The target is a DUF3768 domain-containing protein from bacteria.

Target sequence: MAQPAQASCLSAEQSRAGEIARLNDAARAGTLANSRMVFTRNLVDLLAGDADDAAIAQVRQFQNQAALLRLVRETPIDPGNDPNGERDFGVVTFLDRKIFWKVDVYENDGTFEWGAEAPWDEQTSYRVVTVMLATDY

Starting nanobody binder, numbered sequentially like the target: QVQLVESGGGLVQAGGSLRLSCAASGSTFGIIIMGWYRQAPGKQRDFLAVITSKGVSKYADSVKGRFTISRDNAKNTAYLQMNSLKVEDTAVYYCAAIERGDGLDLYWGQGTQVTVSS

Predicted structure:
């Protein structure tokens, strides 16, 4: 007995997961308008290094941040960390440390306190990409 | 939140010059670093230049000597003076700002197109 409505629902869920993954990719790449990136303080300290001069530390941090973000973009996501295919979490090694990144999706309502009702909808959702030391997780 | 608006992009012949501006608005008190990236068609977004609030700057090797970053802290505005432009400089140019808070927040502008024709 055919179940066209059930098959249609599964296809819609697969299409939604695909659109969520596309938006997560764009957020990770820095090309999504309704998004921002956050670096945890412990990660920032690693990226800045041990310079006594604050301006030198800031430049080093910015340069390492650029190198790290390139690695975040280019490192394949372990399928074991992506059971839903949404590409919202990954692991890289940088400066001999394990680094996690994740995407959290909120209602695009200015508060960013509530999970998005429709994370596949670019206009009503807002993404925060958090990059952190594994020990911050 | 911080909003970044780039301006000054456009069409220019090879060998020419353009000056990009990036104005930060909103809650700009904590901005410590401003910089520029670019993304050519089919390529990843690449670092170009960075400047701190104390005026310390650094450049990617590909633009060193041709591009100059500066900033006006009172206006929360960064500038990118681009000289001796080449066809391979064609890209969307993005301003970035880093705000210190609990951690660091990275903000991107919407981008401004620079097209260099031969």
């Amino acid at each position: 007995m055919a179940q066209p409505a059930q098959a249609s629902c599964l296809s819609a869920e697969q299409s939604r997961a695909g659109e969520i993954a596309r938006l997560n990719d764009a957020a990770r790449a820095g090309t999504l308008a309704n998004s921002r990136m956050v670096f945890t303080r412990n990660l920032v300290d690693l990226l800045a290094g041990d310079a006594d001069d604050a301006a030198i530390a800031q430049v080093r941090q910015f340069q390492n941040q650029a190198a790290l973000l390139r690695l975040v973009r280019e490192t394949p996501i372990d399928p074991g960390n992506d059971p839903n295919g949404e590409r919202d979490f990954g692991v890289v090694t940088f400066l001999d440390r394990k680094i996690f990144w994740k995407v959290d999706v909120y209602e695009n309502d200015g508060t960013f306190e509530w999970g998005a009702e429709a994370p596949w909808d670019e206009q009503t959702s807002y993404r925060v990409v958090t990059v952190m030391l594994a020990t911050d997780y | 939140q911080v909003q970044l608006v780039e301006s000054g992009g456009g069409l220019v012949q090879a060998g020419g010059s353009l000056r990009l501006s990036c104005a930060a608005s909103g809650s700009t008190f904590g901005i410590i670093i401003m910089g520029w990236y670019r993304q050519a068609p089919g390529k990843q977004r690449d670092f170009l230049a960075v400047i701190t609030s104390k005026g310390v700057s650094k450049y990617a090797d590909s633009v060193k000597g041709r591009f100059t970053i500066s900033r006006d802290n009172a206006k929360n505005t960064a500038y990118l003076q681009m000289n001796s432009l080449k066809v391979e400089d064609t890209a969307v140019y993005y301003c970035a700002a880093i705000e210190r808070g609990d951690g660091l927040d990275l903000y991107w502008g919407q981008g401004t197109q620079v097209t260099v024709s031969s």

All structures and binding outcomes here are computed, not measured.

Does Ile33Thr + Arg100Lys + Asp105Gly enhance binding? The binder's CDR1 residue Ile33 packs against target Gln58 and Phe62. In CDR3, Arg100 has no steady contact and Asp105 grazes the target's Arg36–Val38 strand.

Prediction: Yes, and this becomes the best design so far. Thr33 keeps only target Gln58, Lys100 stays free, and Gly105 forms a backbone hydrogen bond with target Met37. That bond may help, but the pose also shifts, and no single edit can be credited.

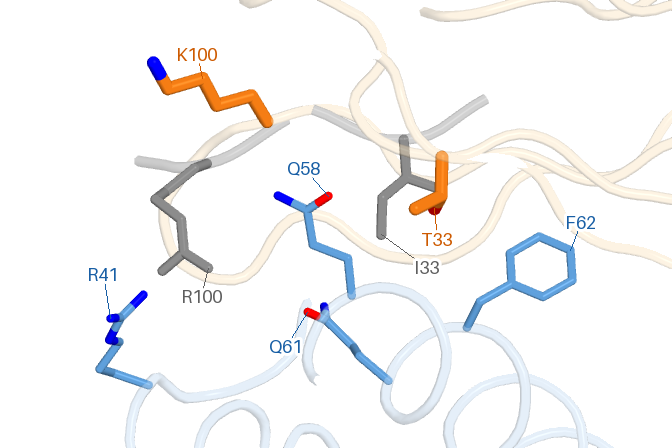
Ile33Thr and Arg100Lys with target Gln58 and Phe62 (old side chains gray, new ones orange, target residues blue). Only one of the repeated predictions is pictured each time, with dashes for its possible hydrogen bonds; only those that persist from model to model count as bonds in the text.

Does Gly103Lys + Leu106Arg compromise recognition? In CDR3, Gly103 brushes target Val38 and Phe39, while Leu106 rests on target Phe62, Ala66 and Leu69.

Prediction: Yes, severely. No reliable pose emerges. Arginine probably suits that hydrophobic helix face poorly, though Lys103 may contribute.

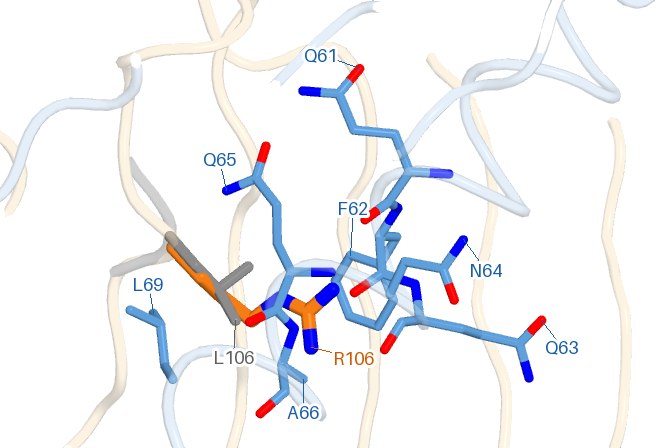
Leu106Arg, overlaid on the earlier pose, with target Phe62, Ala66 and Leu69.

Should Ile32Pro + Ala96Leu bind worse than the best design so far? CDR1's Ile32 skims target Gln58, and CDR3's Ala96 sits against target Phe62.

Prediction: Yes, far worse, with no dependable pose. Leucine may crowd target Phe62, or proline may distort CDR1.

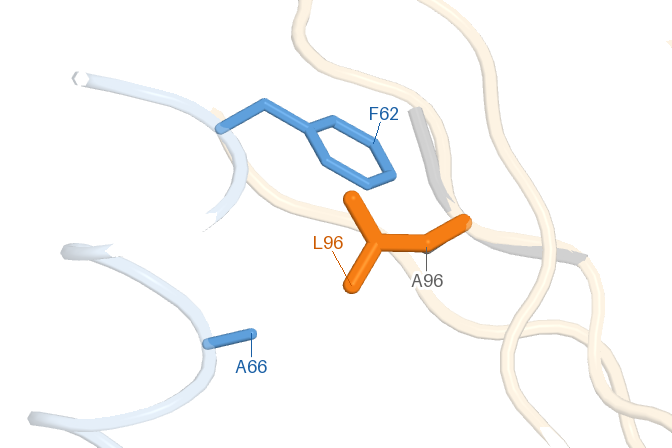
Ala96Leu, overlaid on the earlier pose, with target Phe62 and Ala66.

Does Val50Ile + Leu104Trp hold onto the target as well as before? CDR2's Val50 packs against target Val59 and Phe62, and CDR3's Leu104 only grazes target Gln65.

Prediction: No, much less well, and its placement is uncertain. Both edits add bulk, and either might exceed the space available.

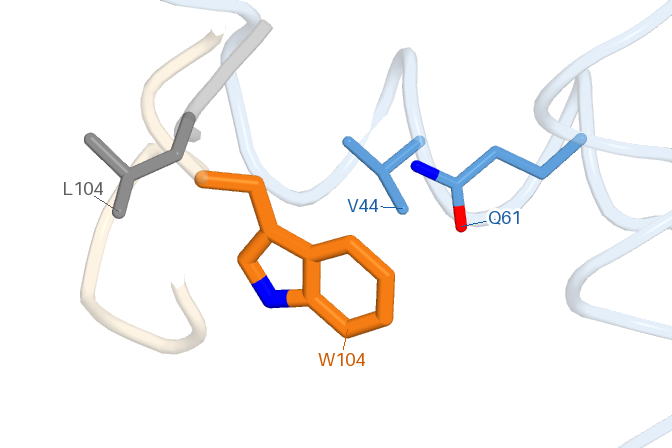
Leu104Trp with target Val44 and Gln61.

Is Val50Ile + Gly103Arg + Gly105Pro beneficial, detrimental or neutral? Binder Val50 contacts target Val59 and Phe62, Gly103 brushes target Val38 and Phe39, and Gly105 pairs with the backbone of target Met37.

Prediction: Strongly detrimental, with no trustworthy pose. Proline lacks an amide hydrogen and may disrupt strand pairing, but the other edits are suspects too.

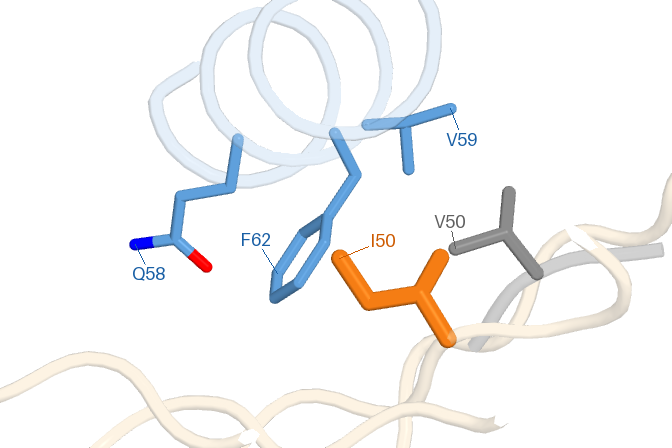
Val50Ile with target Gln58, Val59 and Phe62.

Does Met34Phe + Gly103Phe enhance binding? CDR1's Met34 lightly touches target Phe62, as CDR3's Gly103 does target Val38 and Phe39.

Prediction: No, it reduces binding. Binder Phe34 only grazes target Phe62, and Phe103 target Arg36 and Val38. Binder Thr33 loses target Gln58, and Leu106 loses target Leu69. The rings seem to disturb existing packing without adding their own.

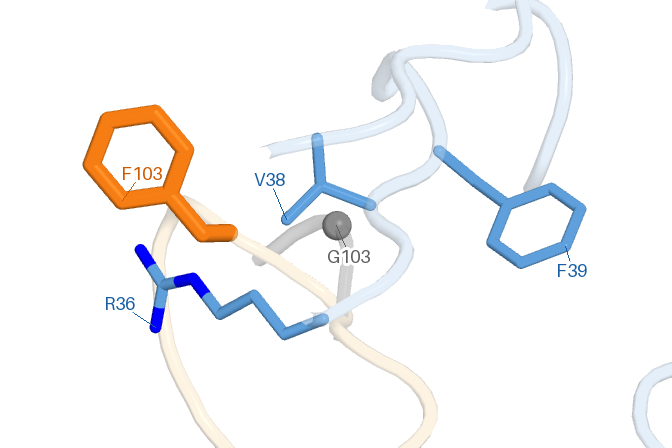
Gly103Phe with target Arg36, Val38 and Phe39.

Does Leu104Tyr + Leu106Phe compromise recognition? In CDR3, Leu104 skims target Gln65, and Leu106 lies on target Phe62, Ala66 and Leu69.

Prediction: No, recognition improves greatly, making this the best design so far. Tyr104 packs against target Val44, and its backbone hydrogen-bonds to target Gln65. Phe106 keeps leucine's partners and adds target Gln65, although binder Phe47 leaves target Phe62. Together the rings probably cover the helical surface more fully.

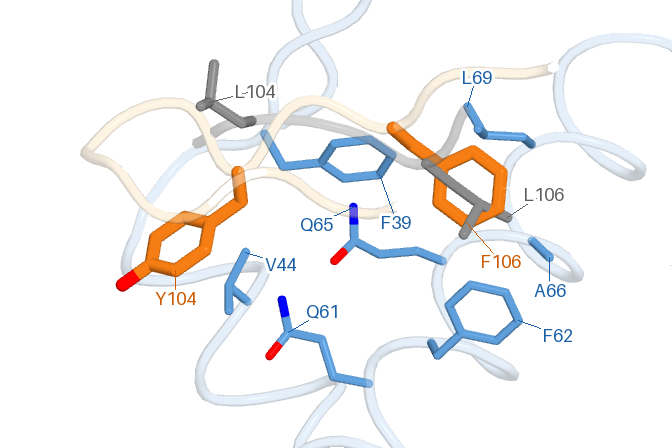
Leu104Tyr and Leu106Phe with target Val44, Phe62, Gln65, Ala66 and Leu69.

Should Asp102Gly + Phe106Arg bind worse than the best design so far? CDR3's Asp102 forms a salt bridge with target Arg41, and Phe106 covers target Phe62, Gln65, Ala66 and Leu69.

Prediction: Yes, far worse, with no reliable pose. Losing the salt bridge and placing a charge on a hydrophobic patch could both be costly.

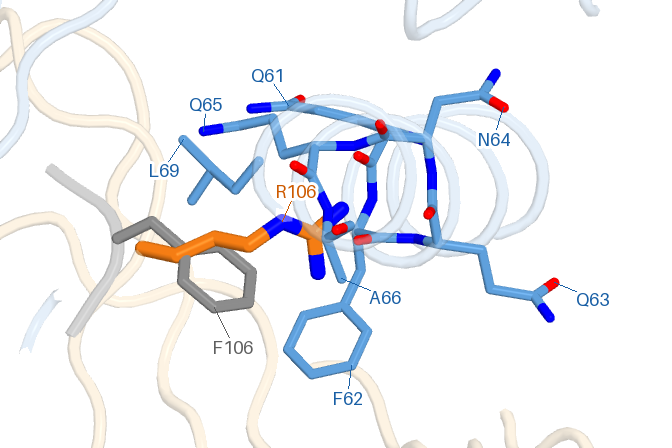
Phe106Arg, overlaid on the earlier pose, with target Phe62, Gln65, Ala66 and Leu69.

Does Thr33Ala + Gly105Val hold on as well as before? Binder Thr33 now packs against target Gln58 and Phe62, while Gly105 only brushes target Met37.

Prediction: Yes, even better, and it becomes the best design so far. Ala33 merely grazes target Phe62, but Val105 packs against target Arg36. Binder Tyr104 takes over Gly103's backbone bond to target Phe39 and trades its bond to target Gln65 for packing on Gln61. Binder Phe47 regains target Phe62. Valine favors extended backbones and may steady the strand pairing, though neither edit is tested alone.

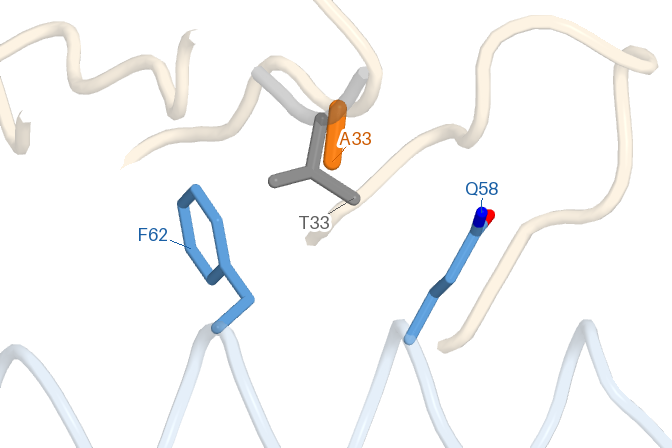
Thr33Ala with target Gln58 and Phe62.

Is Ile32Leu + Ile98Arg + Asp102Met beneficial, detrimental or neutral? Binder Ile32 skims target Gln58 and Gln61, CDR3's Ile98 packs against target Gln61 and Phe62, and Asp102's backbone hydrogen-bonds to target Arg41.

Prediction: Strongly detrimental, with no dependable pose. Arginine may spoil the packing on target Phe62, and methionine removes a negative charge near target Arg41.

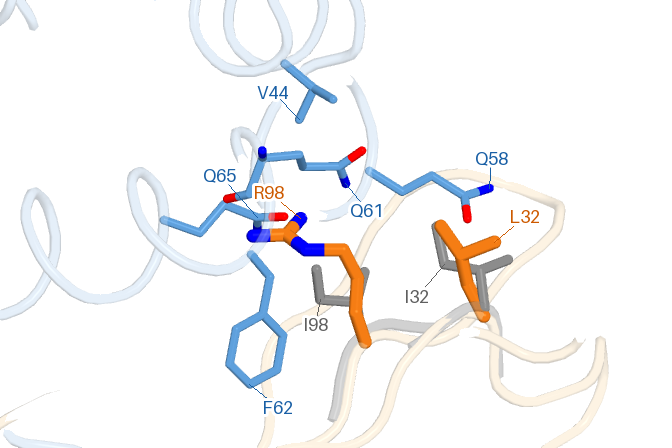
Ile98Arg and Ile32Leu, overlaid on the earlier pose, with target Gln58, Gln61 and Phe62.

Does Ile32Leu + Val56Thr + Ile98Arg enhance binding? Binder Ile32 grazes target Gln58 and Gln61, CDR2's Val56 rests on target Ala55, and Ile98 on target Gln61 and Phe62.

Prediction: No, it sharply reduces binding. Leu32 still grazes target Gln58 and Thr56 keeps target Ala55, but Arg98 only brushes target Val44, Gln61 and Phe62. Despite some new contacts elsewhere, binder Tyr104 loses target Gln61 and Phe106 loses target Ala66, suggesting looser CDR3 packing.

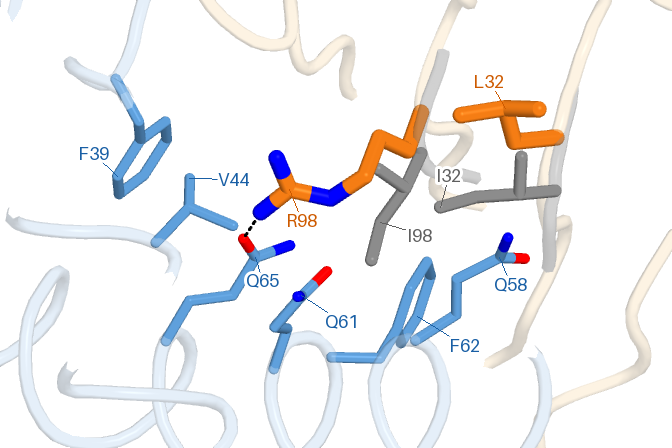
Ile98Arg and Ile32Leu with target Val44, Gln58, Gln61 and Phe62.

Does Ile32Leu + Lys54Glu + Ile98Arg compromise recognition? CDR2's Lys54 has no steady contact, binder Ile32 skims target Gln58 and Gln61, and Ile98 lies against target Gln61 and Phe62.

Prediction: Yes, severely. Leu32 grazes target Gln58, and Glu54 sits near the like-charged target Asp53. Arg98 hydrogen-bonds to target Gln61, but neither it nor binder Ala96 packs on target Phe62. The new bond apparently cannot offset lost packing and possible repulsion.

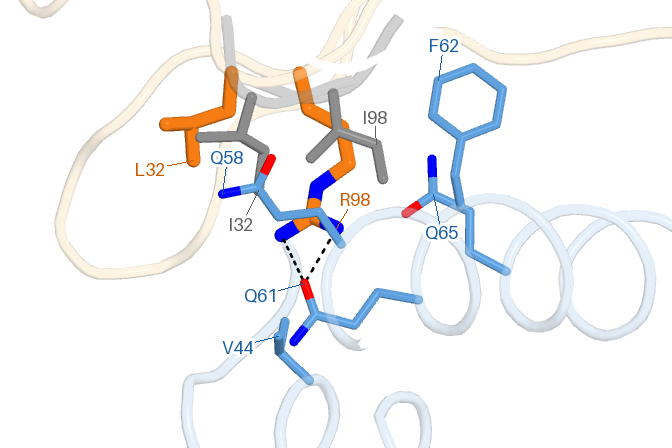
Ile98Arg and Ile32Leu with target Gln58, Gln61 and Phe62.

Should Ile32Leu + Val56Thr bind worse than the best design so far? Binder Ile32 brushes target Gln58 and Gln61, and Val56 contacts target Ala55.

Prediction: Yes, worse. Leu32 still brushes target Gln58 and Thr56 keeps target Ala55, so the contacts explain little. The loss is larger when Ile98Arg accompanies this pair, which suggests that arginine does harm of its own.

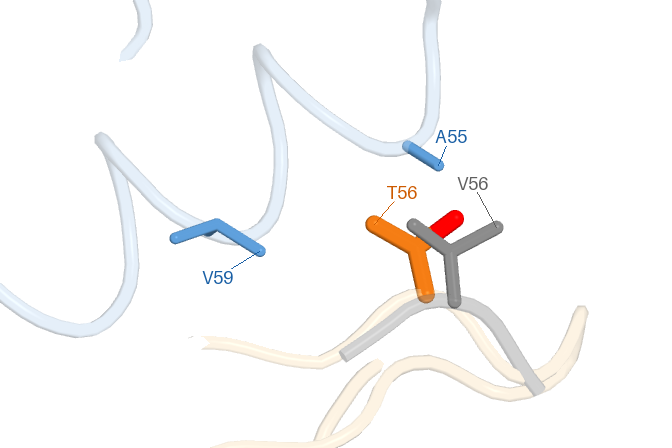
Val56Thr with target Ala55 and Val59.

Does Asp102Gly + Tyr104Arg + Val105Arg hold on as well as before? Binder Asp102's backbone bonds to target Arg41, Tyr104 pairs with target Phe39 and packs on Val44 and Gln61, and Val105 leans on target Arg36.

Prediction: No, much less well, with no trustworthy pose. CDR3 becomes more positive beside target Arg36 and Arg41, so repulsion may compound the loss of the ring.

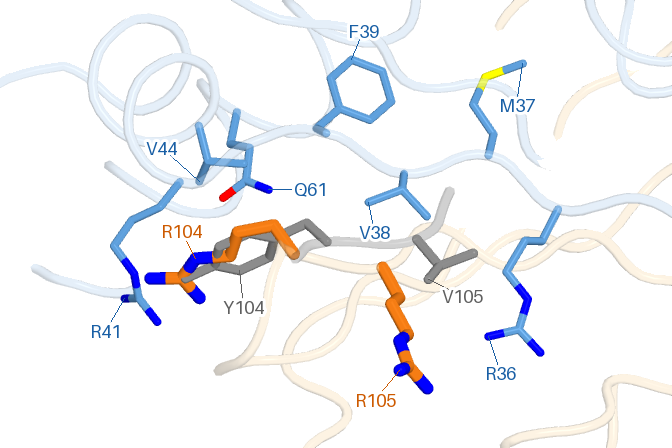
Tyr104Arg and Val105Arg with target Arg36, Phe39, Arg41 and Val44.

Is Ile32Ser + Tyr104Phe beneficial, detrimental or neutral? Binder Ile32 grazes target Gln58 and Gln61. Tyr104 pairs with target Phe39's backbone and packs on target Val44 and Gln61.

Prediction: Strongly detrimental. Ser32 grazes target Gln58, while Phe104 keeps target Phe39 and Val44 but swaps Gln61 for Arg41. These modest changes hardly explain the drop. Tyrosine's hydroxyl may matter, or Ile32 may support CDR1's shape.

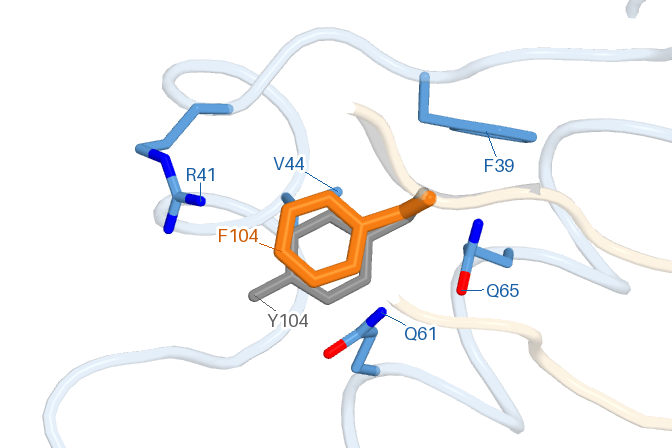
Tyr104Phe with target Phe39, Arg41, Val44 and Gln61.

The best design overall carries Ile33Ala + Arg100Lys + Leu104Tyr + Asp105Val + Leu106Phe. It has a confidently modelled interface and is predicted to bind far better than the starting nanobody.

Final sequence: QVQLVESGGGLVQAGGSLRLSCAASGSTFGIIAMGWYRQAPGKQRDFLAVITSKGVSKYADSVKGRFTISRDNAKNTAYLQMNSLKVEDTAVYYCAAIEKGDGYVFYWGQGTQVTVSS

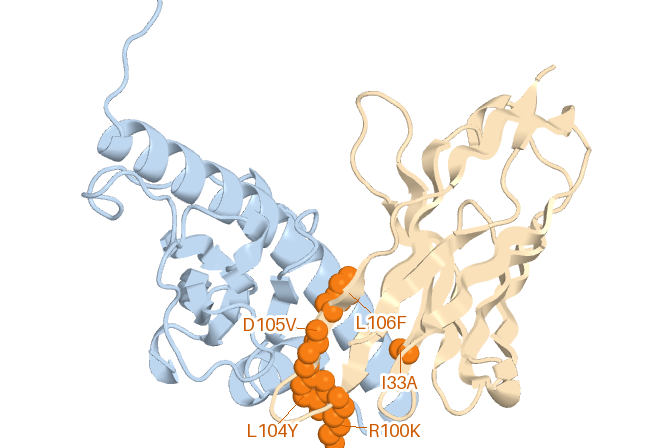
The final complex, with the target pale blue, the binder pale orange and the changed side chains as orange spheres.

The predictions favor a binder that wraps target Phe62 in nonpolar side chains: framework Tyr37 and Phe47, CDR2's Val50, and CDR3's small Ala96 and branched Ile98. They also favor a CDR3 that pairs with the target's strand, binder Tyr104 with Phe39 and binder Phe106 with Met37. Those two rings cover target Val44 and Gln61, and Gln65, Ala66 and Leu69, respectively, while Val105 between them packs on target Arg36. Hydrogen bonds complete the interface, from the backbone of binder Gly101 and Asp102 to target Arg41, and from binder Gln44 to target Arg70.

The predictions disfavor arginine at binder position 98 most clearly. Other warnings come only from combined edits to the binder: arginine at 104, 105 or 106, tryptophan or phenylalanine at 104, proline at 105, more bulk at 50, 96 or 103, and replacing Ile32 or Asp102.